The target is a 2'-5' RNA ligase from Christiangramia, or possibly one domain of that protein. The site is a helical surface with an adjoining loop, rich in aromatic and aliphatic side chains. A 75-residue minibinder meets it with its second and third helices.

Target sequence: MKSLYSIAICPPEDVVQKVSEYKKRLADAIGWYRSKNSEAHITFNLFSADERILAIWETYMRWLSFLIAPFPVTLDSTDHFKNGAFFLKPNQESLQSLREFMNYFNLHSPLSAQTQNNPHVSIGRGLSEKNLQIAKEMIRNINLKFLCDNLAIRKYNPDKQQYEVISRTYFNS

Starting binder sequence: MKKFKKQAEKMEKLLKKLADDGDISEVYEVLKENRDFVKKNYKDMKKFNSSLLSVYADYSKRLLRILYEKLEKSS

Folding the sequences together gives this model.
């Protein structure tokens, strides 16, 4: 039986809570929206796997942990895509570090996955033009900092329609 | 430097053998050997040549691909 998974950076609790506050403030203003209930994360990939294929991904991540040192990340602005996605952006230094890591991770992955190379923390998806303007006005003066020291595997929970962290692999320092 | 060349030659031999004839348990054993070698020699690899880490990371990728292919055949 196959399940849906995602490998992502899942920030520490203080950043998760701050992002949750942003999401709640937006929902108070515009009502429910897609991704309102998701926890803050920076997605590396999406893949489908049974237990045996999941174990291959877990082995890869344990291997990778020897090669990566923890690095700082600062989220300091917002942006949007035309499709109505509104998100937190890394500063320039963090963007460079995240893209280098993300590209290395995806290039050396042993199996196929849906990938991307634009690191961001989603606030909401599918927002109308009006609601994007509201989000931009409400969610500003961003300065969230954390040490990126692990990658998480997340499993999709269909009952909650959310990905949930099932394991973390910490980098060797 | 001699130990890295010797281990690389061993790994290339093992990769060729495992692609054709190895079972899943043998692939896991070689994955563990490669991991243990990198863990043991990490400081020397990083100090002497950053490309050495990439070479042994590539062995891990190739072994995991072999493992995937054997799992696909069994399903």
């Amino acid at each position: 039986m196959k399940s849906l998974y995602s490998i992502a950076i899942c920030p520490p609790e203080d950043v998760v809570q701050k992002v949750s506050e942003y999401k709640k403030r937006l929902a108070d203003a515009i009502g429910w929206y897609r991704s309102k209930n998701s926890e803050a994360h920076i997605t590396f990939n999406l893949f489908s796997a049974d237990e045996r294929i999941l174990a291959i991904w877990e082995t890869y991540m344990r291997w990778l942990s020897f090669l990566i040192a923890p690095f700082p990340v600062t989220l300091d602005s917002t942006d949007h895509f035309k499709n109505g996605a509104f998100f937190l952006k890394p500063n320039q230094e963090s963007l460079q570090s995240l893209r280098e890591f993300m590209n290395y991770f995806n290039l050396h992955s042993p199996l196929s996955a849906q990938t991307q190379n634009n690191p961001h923390v989603s606030i909401g998806r599918g927002l109308s033009e009006k609601n994007l303007q509201i989000a931009k006005e409400m969610i500003r003066n961003i300065n969230l900092k954390f040490l990126c020291d692990n990658l998480a595997i997340r499993k999709y929970n269909p009952d909650k329609q959310q990905y949930e962290v099932i394991s973390r692999t910490y980098f060797n320092s | 430097m001699k130990k890295f060349k010797k281990q690389a030659e061993k790994m290339e031999k093992l990769l060729k053998k495992l692609a054709d004839d190895g079972d899943i348990s043998e692939v896991y054993e070689v994955l563990k050997e490669n991991r243990d070698f990198v863990k043991k020699n990490y400081k020397d690899m990083k100090k002497f040549n950053s490309s050495l880490l990439s070479v042994y990371a590539d062995y891990s990728k190739r072994l995991l691909r072999i493992l995937y292919e054997k799992l696909e055949k069994s399903s």

All structures and binding effects described here are computed predictions, not laboratory measurements. Every mutation is in the binder, and each mutant is made from and compared with the working design, the best sequence so far.

## Mutant 1: Met11Glu and Lys61Arg

What happens with Met11Glu and Lys61Arg? Met11, in binder helix 1, has no steady target contact. Lys61, in binder helix 3, hydrogen-bonds to the backbone of target Leu107 and rests against target His108.

Prediction: The mutant ranks lower and is set aside. It has no reliable modelled placement, so its contacts are unknown. A charge replacing methionine might disturb the binder's fold, but the two effects cannot be separated.

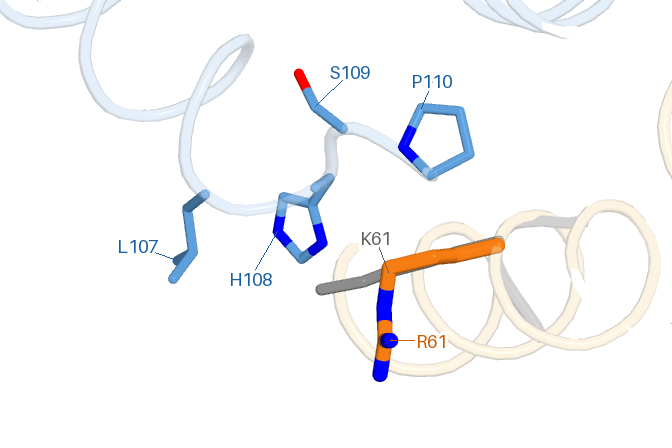
Lys61Arg, with the old side chain in gray, the new one in orange, and target Leu107, His108, Ser109 and Pro110 in blue. These views use one predicted model apiece and draw its polar contacts as dashes; the discussion ignores those that don't recur across predictions.

## Mutant 2: Leu31Lys and Lys39Tyr

How do Leu31Lys and Lys39Tyr fare in helix 2? Binder Leu31 grazes target Trp63, while binder Lys39 lies against target Phe66.

Prediction: This is a predicted loss, and neither mutation is kept. The bound arrangement is uncertain. Possibly lysine places a charge where a nonpolar group fits better, or tyrosine cannot follow the ring of target Phe66 as a flexible chain does.

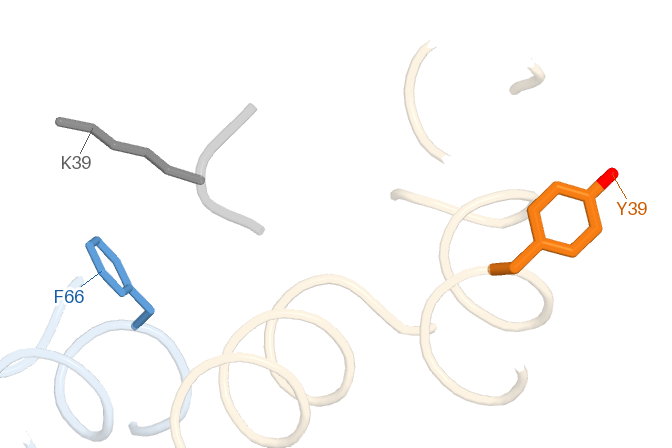
Lys39Tyr, laid onto the working design's pose, beside target Phe66.

## Mutant 3: Leu64Val and Ser74Phe

What follows from Leu64Val and Ser74Phe in helix 3? Binder Leu64 nestles among target Ile56, Thr59, Tyr60 and Pro110, and binder Ser74 hydrogen-bonds to target Arg52.

Prediction: Predicted affinity falls, and the working design stands. No dependable complex emerges. Valine may be too short to fill leucine's place, and phenylalanine lacks serine's hydrogen-bonding hydroxyl.

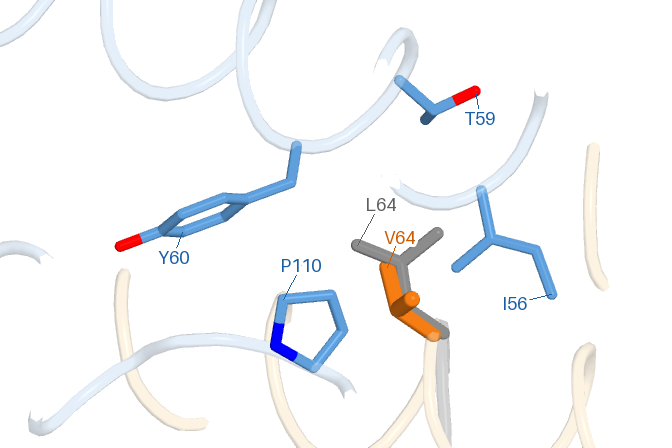
Leu64Val among target Ile56, Thr59, Tyr60 and Pro110.

## Mutant 4: Ser60Gly and Leu63Ala

What do Ser60Gly and Leu63Ala do to helix 3? Binder Ser60 sits against target Trp63, whereas binder Leu63 makes no consistent target contact.

Prediction: The pair ranks lower and is dropped. Its position on the target is unresolved. Glycine tends to loosen helices, and shortening leucine may remove support within the binder.

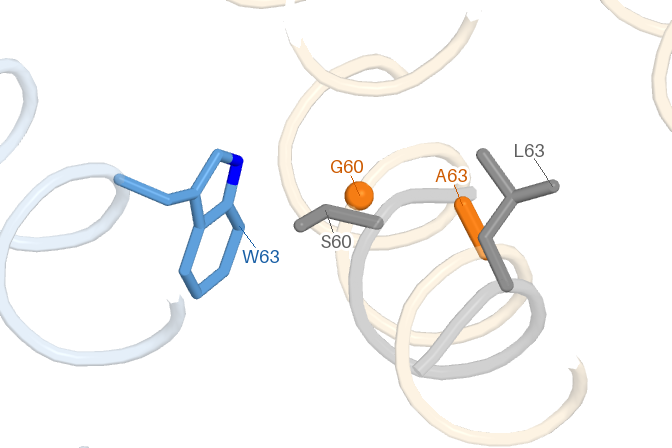
Ser60Gly and Leu63Ala, shown with target Trp63.

## Mutant 5: Tyr28Ala and Tyr68Lys

How does the design respond to Tyr28Ala and Tyr68Lys? Tyr28, in binder helix 2, brushes target Ala55. Tyr68, in binder helix 3, covers target Ile53, Ile56 and Leu111.

Prediction: A predicted loss leaves the working design unchanged. There is no trustworthy pose to inspect, but that nonpolar patch plausibly suits an aromatic ring better than a charged lysine. Losing the ring at binder position 28 may also matter.

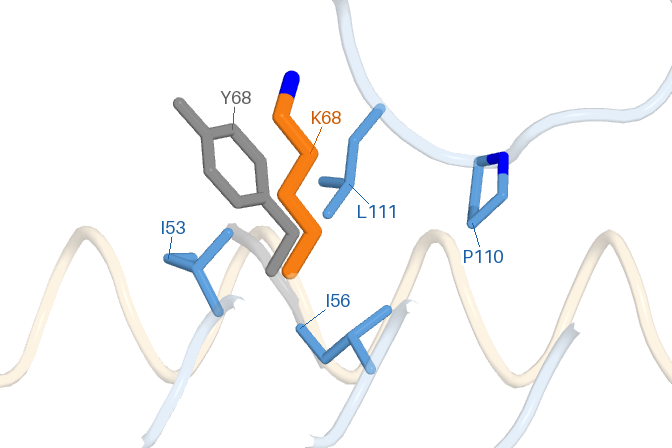
Tyr68Lys near target Ile53, Ile56, Pro110 and Leu111.

## Mutant 6: Tyr28Phe and Leu71Ala

What comes of Tyr28Phe with Leu71Ala? Binder Tyr28 only just reaches target Ala55, and binder Leu71, late in helix 3, leans on target Arg52 and Ile56.

Prediction: Predicted affinity falls, so both are discarded. The modelled binder finds no definite placement. Alanine probably covers less of target Ile56, although removing the tyrosine hydroxyl could contribute.

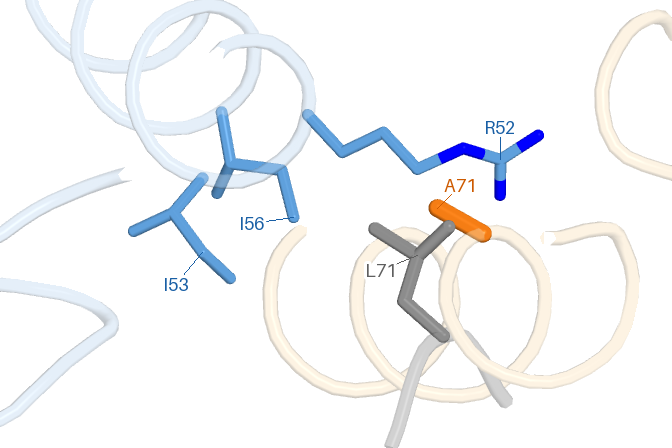
Leu71Ala beside target Arg52, Ile53 and Ile56.

## Mutant 7: Leu64Arg and Arg65Phe

Where does a mutant with Leu64Arg and Arg65Phe rank? In helix 3, binder Leu64 contacts target Ile56, Thr59, Tyr60 and Pro110, and binder Arg65 lightly touches that same proline.

Prediction: It ranks lower and is not adopted. Its contacts cannot be assigned with confidence. Burying arginine's charge among largely nonpolar neighbours is one likely cost.

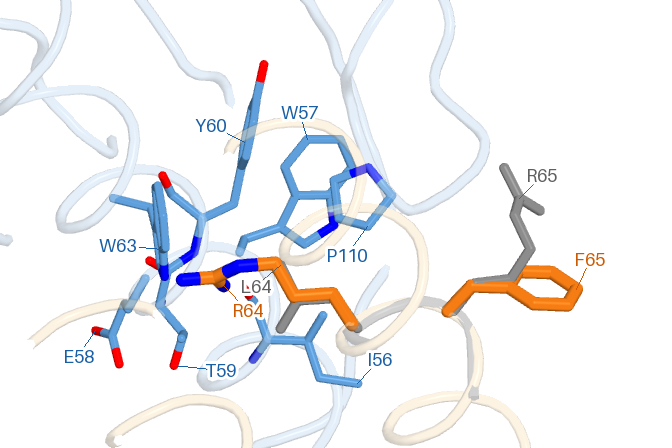
Leu64Arg and Arg65Phe, laid onto the working design's pose, near target Ile56, Thr59, Tyr60, Trp63 and Pro110.

## Mutant 8: Leu64His and Leu67Phe

What is the effect of Leu64His and Leu67Phe? Both of these helix 3 leucines touch target Ile56, and binder Leu64 also meets target Thr59, Tyr60 and Pro110.

Prediction: The result is a predicted loss, and the starting sequence remains the working design. No clear binding mode appears. Rigid rings may fit around target Ile56 less well than leucines do, and histidine adds polarity.

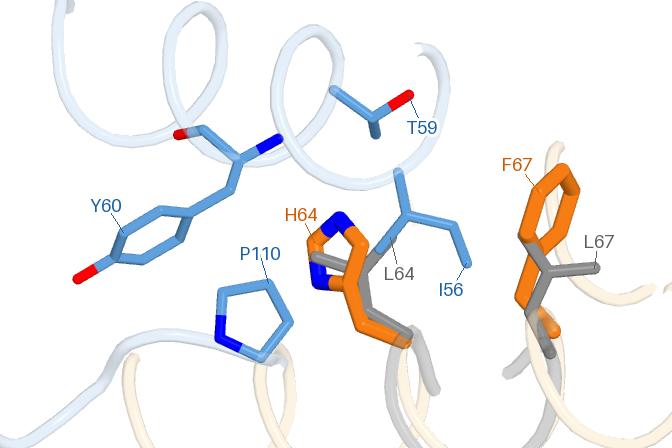
Leu64His and Leu67Phe with target Ile56, Thr59, Tyr60 and Pro110.

## Mutant 9: Tyr42Ile and Leu53Asp

What happens with Tyr42Ile and Leu53Asp? Tyr42, in binder helix 2, hydrogen-bonds to the backbone of target Phe66. Leu53, in binder helix 3, rests on target Leu67.

Prediction: Predicted affinity rises, and both mutations enter the working design. Binder Asp53 hydrogen-bonds to target Tyr104, while binder Ile42 gives up the backbone bond and skims target Phe66 and Leu67. A carboxylate is a good partner for a tyrosine hydroxyl and may help locate helix 3, though neither mutation is tested alone.

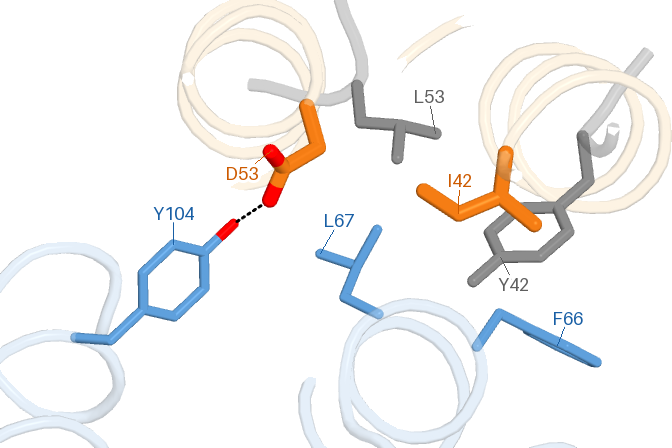
Leu53Asp and Tyr42Ile with target Phe66, Leu67 and Tyr104.

## Mutant 10: Arg35Gly and Lys61Arg

How do Arg35Gly and Lys61Arg fare together? Arg35, in binder helix 2, lies on target Trp63 and Phe66, close to the like charge of target Arg62. Binder Lys61 hydrogen-bonds to the backbone of target Leu107 and touches target His108 and Ser109.

Prediction: Predicted affinity is about level, and neither is carried forward. Binder Gly35 scarcely reaches the two rings, and binder Arg61 keeps only target His108. Elsewhere, binder Val38 meets target Trp63, binder Ile42 settles on target Leu67, and binder Lys46 hydrogen-bonds to that leucine's backbone. Binder Arg65 loses a hydrogen bond to the backbone of target Pro110. Relief of charge repulsion and the new contacts may offset what is lost.

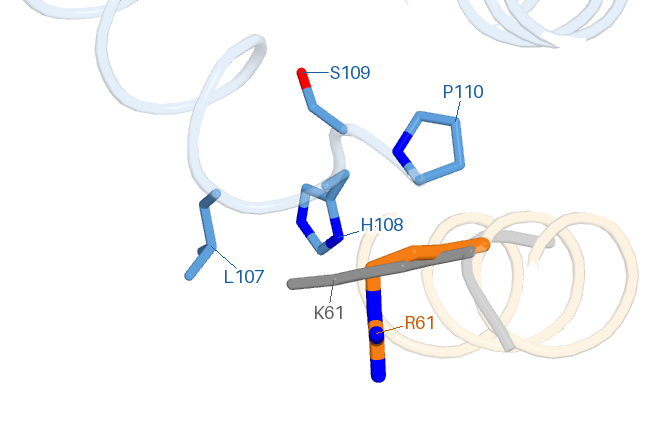
Lys61Arg beside target Leu107, His108, Ser109 and Pro110.

## Mutant 11: Arg35Gly and Ser60Ile

What follows from Arg35Gly with Ser60Ile? Binder Arg35 contacts target Trp63 and Phe66 near target Arg62, and binder Ser60 meets the same tryptophan from helix 3.

Prediction: A large predicted gain makes this the working design. Binder Ile60 packs against both target Tyr60 and Trp63. Binder Gly35 only grazes the tryptophan and binder Ala57 leaves it, but binder Leu31 and Lys32 now rest on it, and binder Val38 reaches target Phe66.

Isoleucine probably suits these aromatic rings better than small, polar serine, while glycine may let helix 2 approach without repulsion. Comparison with mutant 10 hints that Ser60Ile matters, but Lys61Arg there prevents a clean separation.

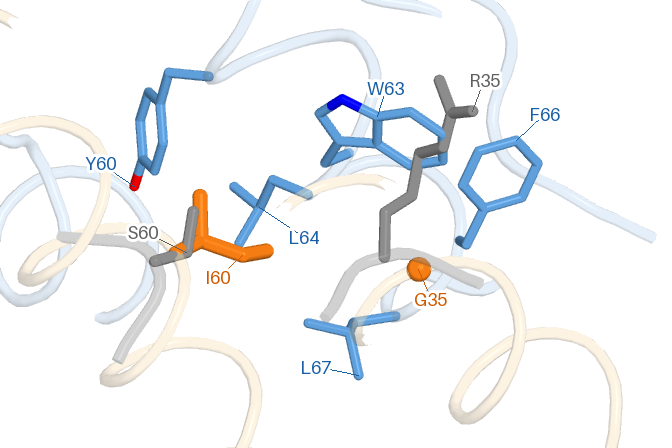
Ser60Ile and Arg35Gly with target Tyr60, Trp63, Leu64, Phe66 and Leu67.

## Mutant 12: Ser54Leu and Leu64Phe

What do Ser54Leu and Leu64Phe do in helix 3? Binder Ser54 brushes target Tyr104 and His108, and binder Leu64 sits among target Ile56, Thr59, Tyr60 and Pro110.

Prediction: The mutant ranks far lower and is set aside. It yields no convincing complex. Every replacement of binder Leu64 so far accompanies a loss, suggesting a space shaped for leucine, although each comes with a second mutation.

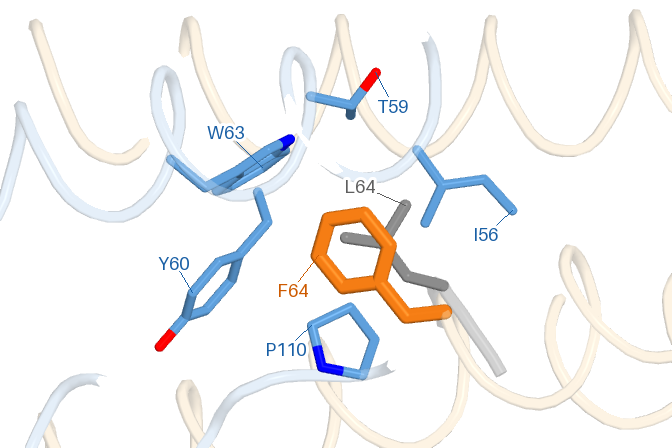
Leu64Phe among target Ile56, Thr59, Tyr60, Trp63 and Pro110.

## Mutant 13: Tyr28Arg and Lys39Arg

How does helix 2 respond to Tyr28Arg and Lys39Arg? Binder Tyr28 now grazes target Thr59, and binder Lys39 lies along target Phe66.

Prediction: Predicted affinity falls sharply, and the working design stays. The placement is too uncertain for contacts to explain the result. All replacements tried at binder Tyr28 occur in lower-ranked pairs, so it might matter more than its light contact suggests.

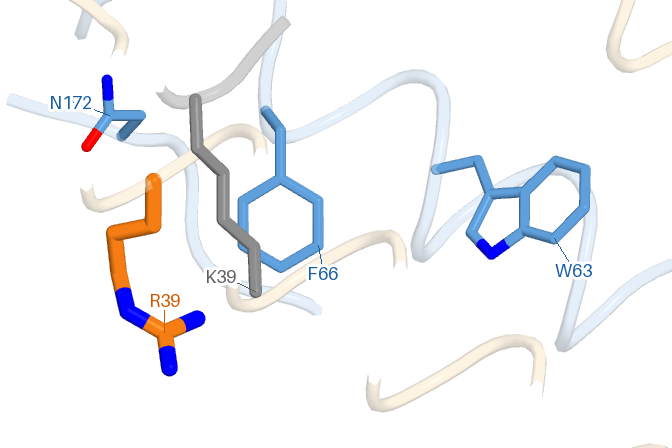
Lys39Arg with target Trp63, Phe66 and Asn172.

## Mutant 14: Ala57Leu and Lys61Arg

What comes of Ala57Leu and Lys61Arg in helix 3? Binder Ala57 sits against target Tyr104 and His108. Binder Lys61 hydrogen-bonds to the backbone of target Leu107 and contacts target His108 and Ser109.

Prediction: The predicted loss is large, and neither is retained. Binder Leu57 adds target Tyr60, Leu64 and Leu67 to alanine's contacts, and binder Asp53 also reaches target Leu67. Binder Arg61 adds target Pro110 but loses the hydrogen bond. Meanwhile, binder Leu31 and Lys32 leave target Trp63, and binder Val38 leaves target Phe66. Extra bulk on helix 3 may lever helix 2 away, outweighing the local packing.

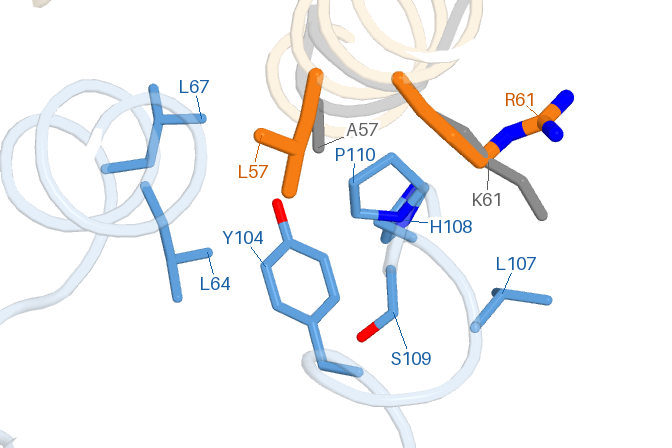
Ala57Leu and Lys61Arg near target Leu64, Leu67, Tyr104 and Leu107 through Pro110.

## Mutant 15: Asp58Asn and Leu71Val

Where does a mutant with Asp58Asn and Leu71Val rank? In helix 3, binder Asp58 skims target His108. Binder Leu71 touches target Ile56 and hydrogen-bonds through its backbone to target Arg52.

Prediction: It ranks far lower and is dropped. Binder Asn58 still skims target His108. Binder Val71 keeps the backbone bond but leans on target Arg52 instead of Ile56. Binder Leu67 picks up target Ile56, and binder Ser75 hydrogen-bonds to target Arg52. These modest shifts do not explain so large a loss.

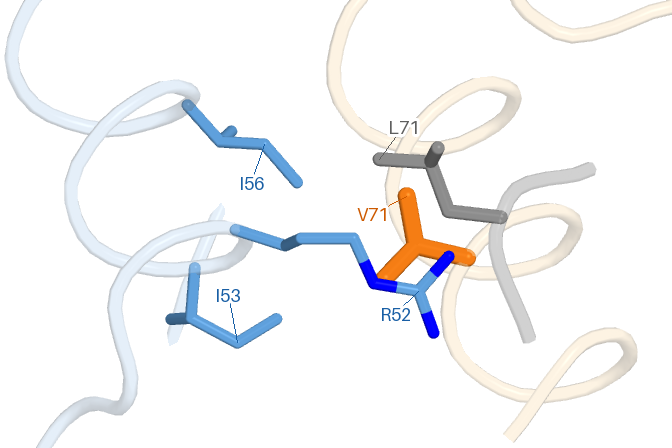
Leu71Val beside target Arg52, Ile53 and Ile56.

## Mutant 16: Gly35Ile and Arg65Phe

What is the effect of Gly35Ile and Arg65Phe? Binder Gly35 lightly touches target Trp63, and binder Arg65 both rests on target Pro110 and hydrogen-bonds to its backbone.

Prediction: Predicted affinity falls steeply, so the working design is unchanged. No reliable pose is found. Branched isoleucine could crowd the tryptophan, and phenylalanine's side chain cannot supply arginine's hydrogen bond.

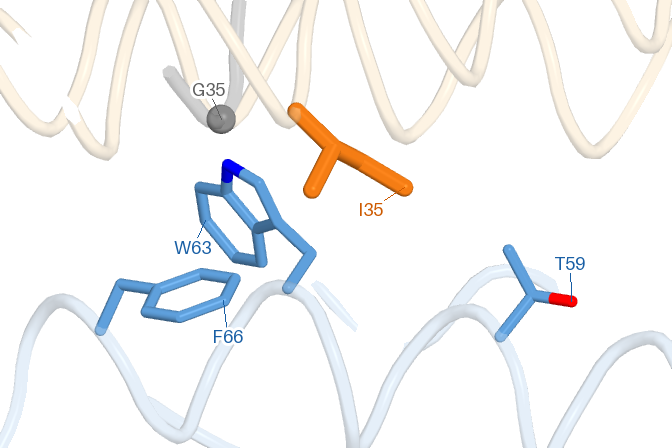
Gly35Ile near target Thr59, Trp63 and Phe66.

## Mutant 17: Tyr56His and Arg65Leu

How do Tyr56His and Arg65Leu fare in helix 3? Binder Tyr56 brushes target Leu67, while binder Arg65 lies against target Pro110 and hydrogen-bonds to its backbone.

Prediction: A large predicted loss rules the pair out. Binder His56 keeps the light contact, and binder Leu65 still touches the proline but makes no hydrogen bond. Binder Asp53 gains a backbone hydrogen bond to target Tyr104. The missing bond to the target loop is a plausible cost, though histidine may share responsibility.

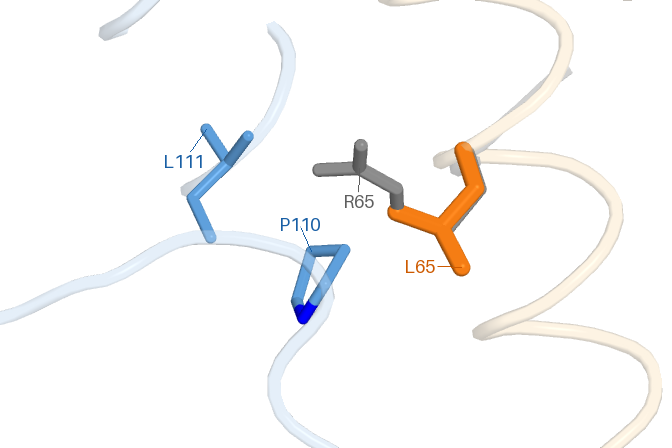
Arg65Leu beside target Pro110 and Leu111.

## Mutant 18: Asp53Phe and Tyr56Phe

What happens with Asp53Phe and Tyr56Phe? In helix 3, binder Asp53 touches and hydrogen-bonds to target Tyr104, and binder Tyr56 just reaches target Leu67.

Prediction: This pair ranks far lower and is not kept. Its bound geometry is unresolved. Replacing a small hydrogen-bond acceptor with a bulky ring probably disrupts the pairing with target Tyr104, but Tyr56Phe may also contribute.

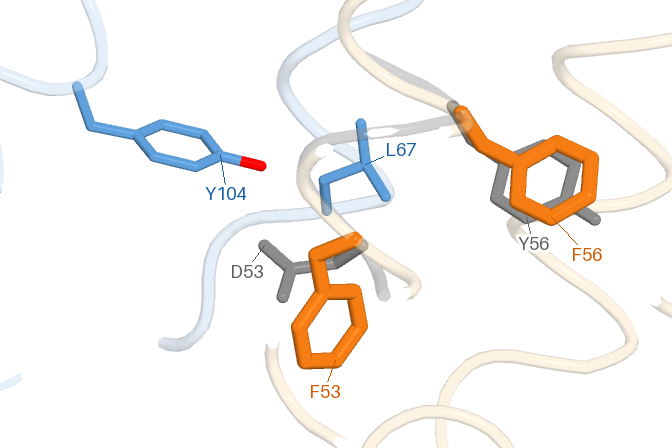
Asp53Phe and Tyr56Phe, laid onto the working design's pose, with target Leu67 and Tyr104.

## What the target wants

The best design overall is mutant 11, carrying Arg35Gly, Tyr42Ile, Leu53Asp and Ser60Ile. It ranks far higher than the start, and its interface is predicted with confidence.

Final binder sequence: MKKFKKQAEKMEKLLKKLADDGDISEVYEVLKENGDFVKKNIKDMKKFNSSLDSVYADYIKRLLRILYEKLEKSS

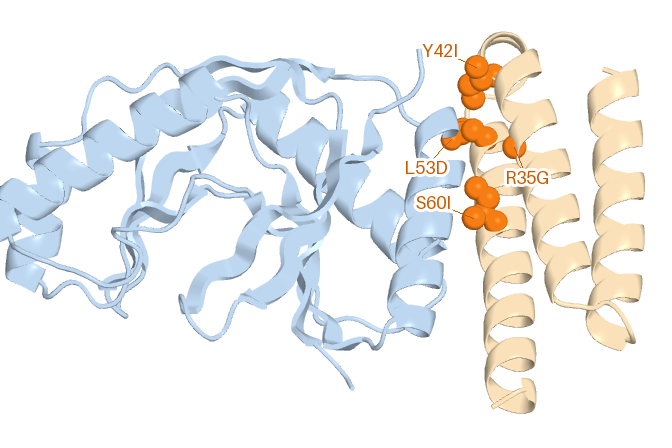
The whole final complex, with the target pale blue, the binder pale orange, and side chains that differ from the start as orange spheres.

The predictions favor a nonpolar stripe along binder helix 3. Binder Ile60 meets target Tyr60 and Trp63; binder Leu64 fits among target Ile56, Thr59, Tyr60 and Pro110; and binder Tyr68 and Leu71 cover the patch around target Ile56. Beside this stripe, they favor hydrogen-bonding side chains: binder Asp53 for target Tyr104, and binder Lys61 and Arg65 for the backbones of target Leu107 and Pro110, respectively.

Small residues at binder positions 35 and 57 appear to leave room for helix 2, whose Leu31, Lys32, Val38, Lys39 and Ile42 spread across target Trp63, Phe66 and Leu67.

Because the mutations come in pairs, advice on single positions remains an inference. The predictions argue against changing the size or polarity of binder Leu64, putting a charge at binder position 68, shortening binder Leu71, adding bulk at binder Gly35 or Ala57, and trading the hydrogen bonds of binder Asp53 or Arg65 for nonpolar contact.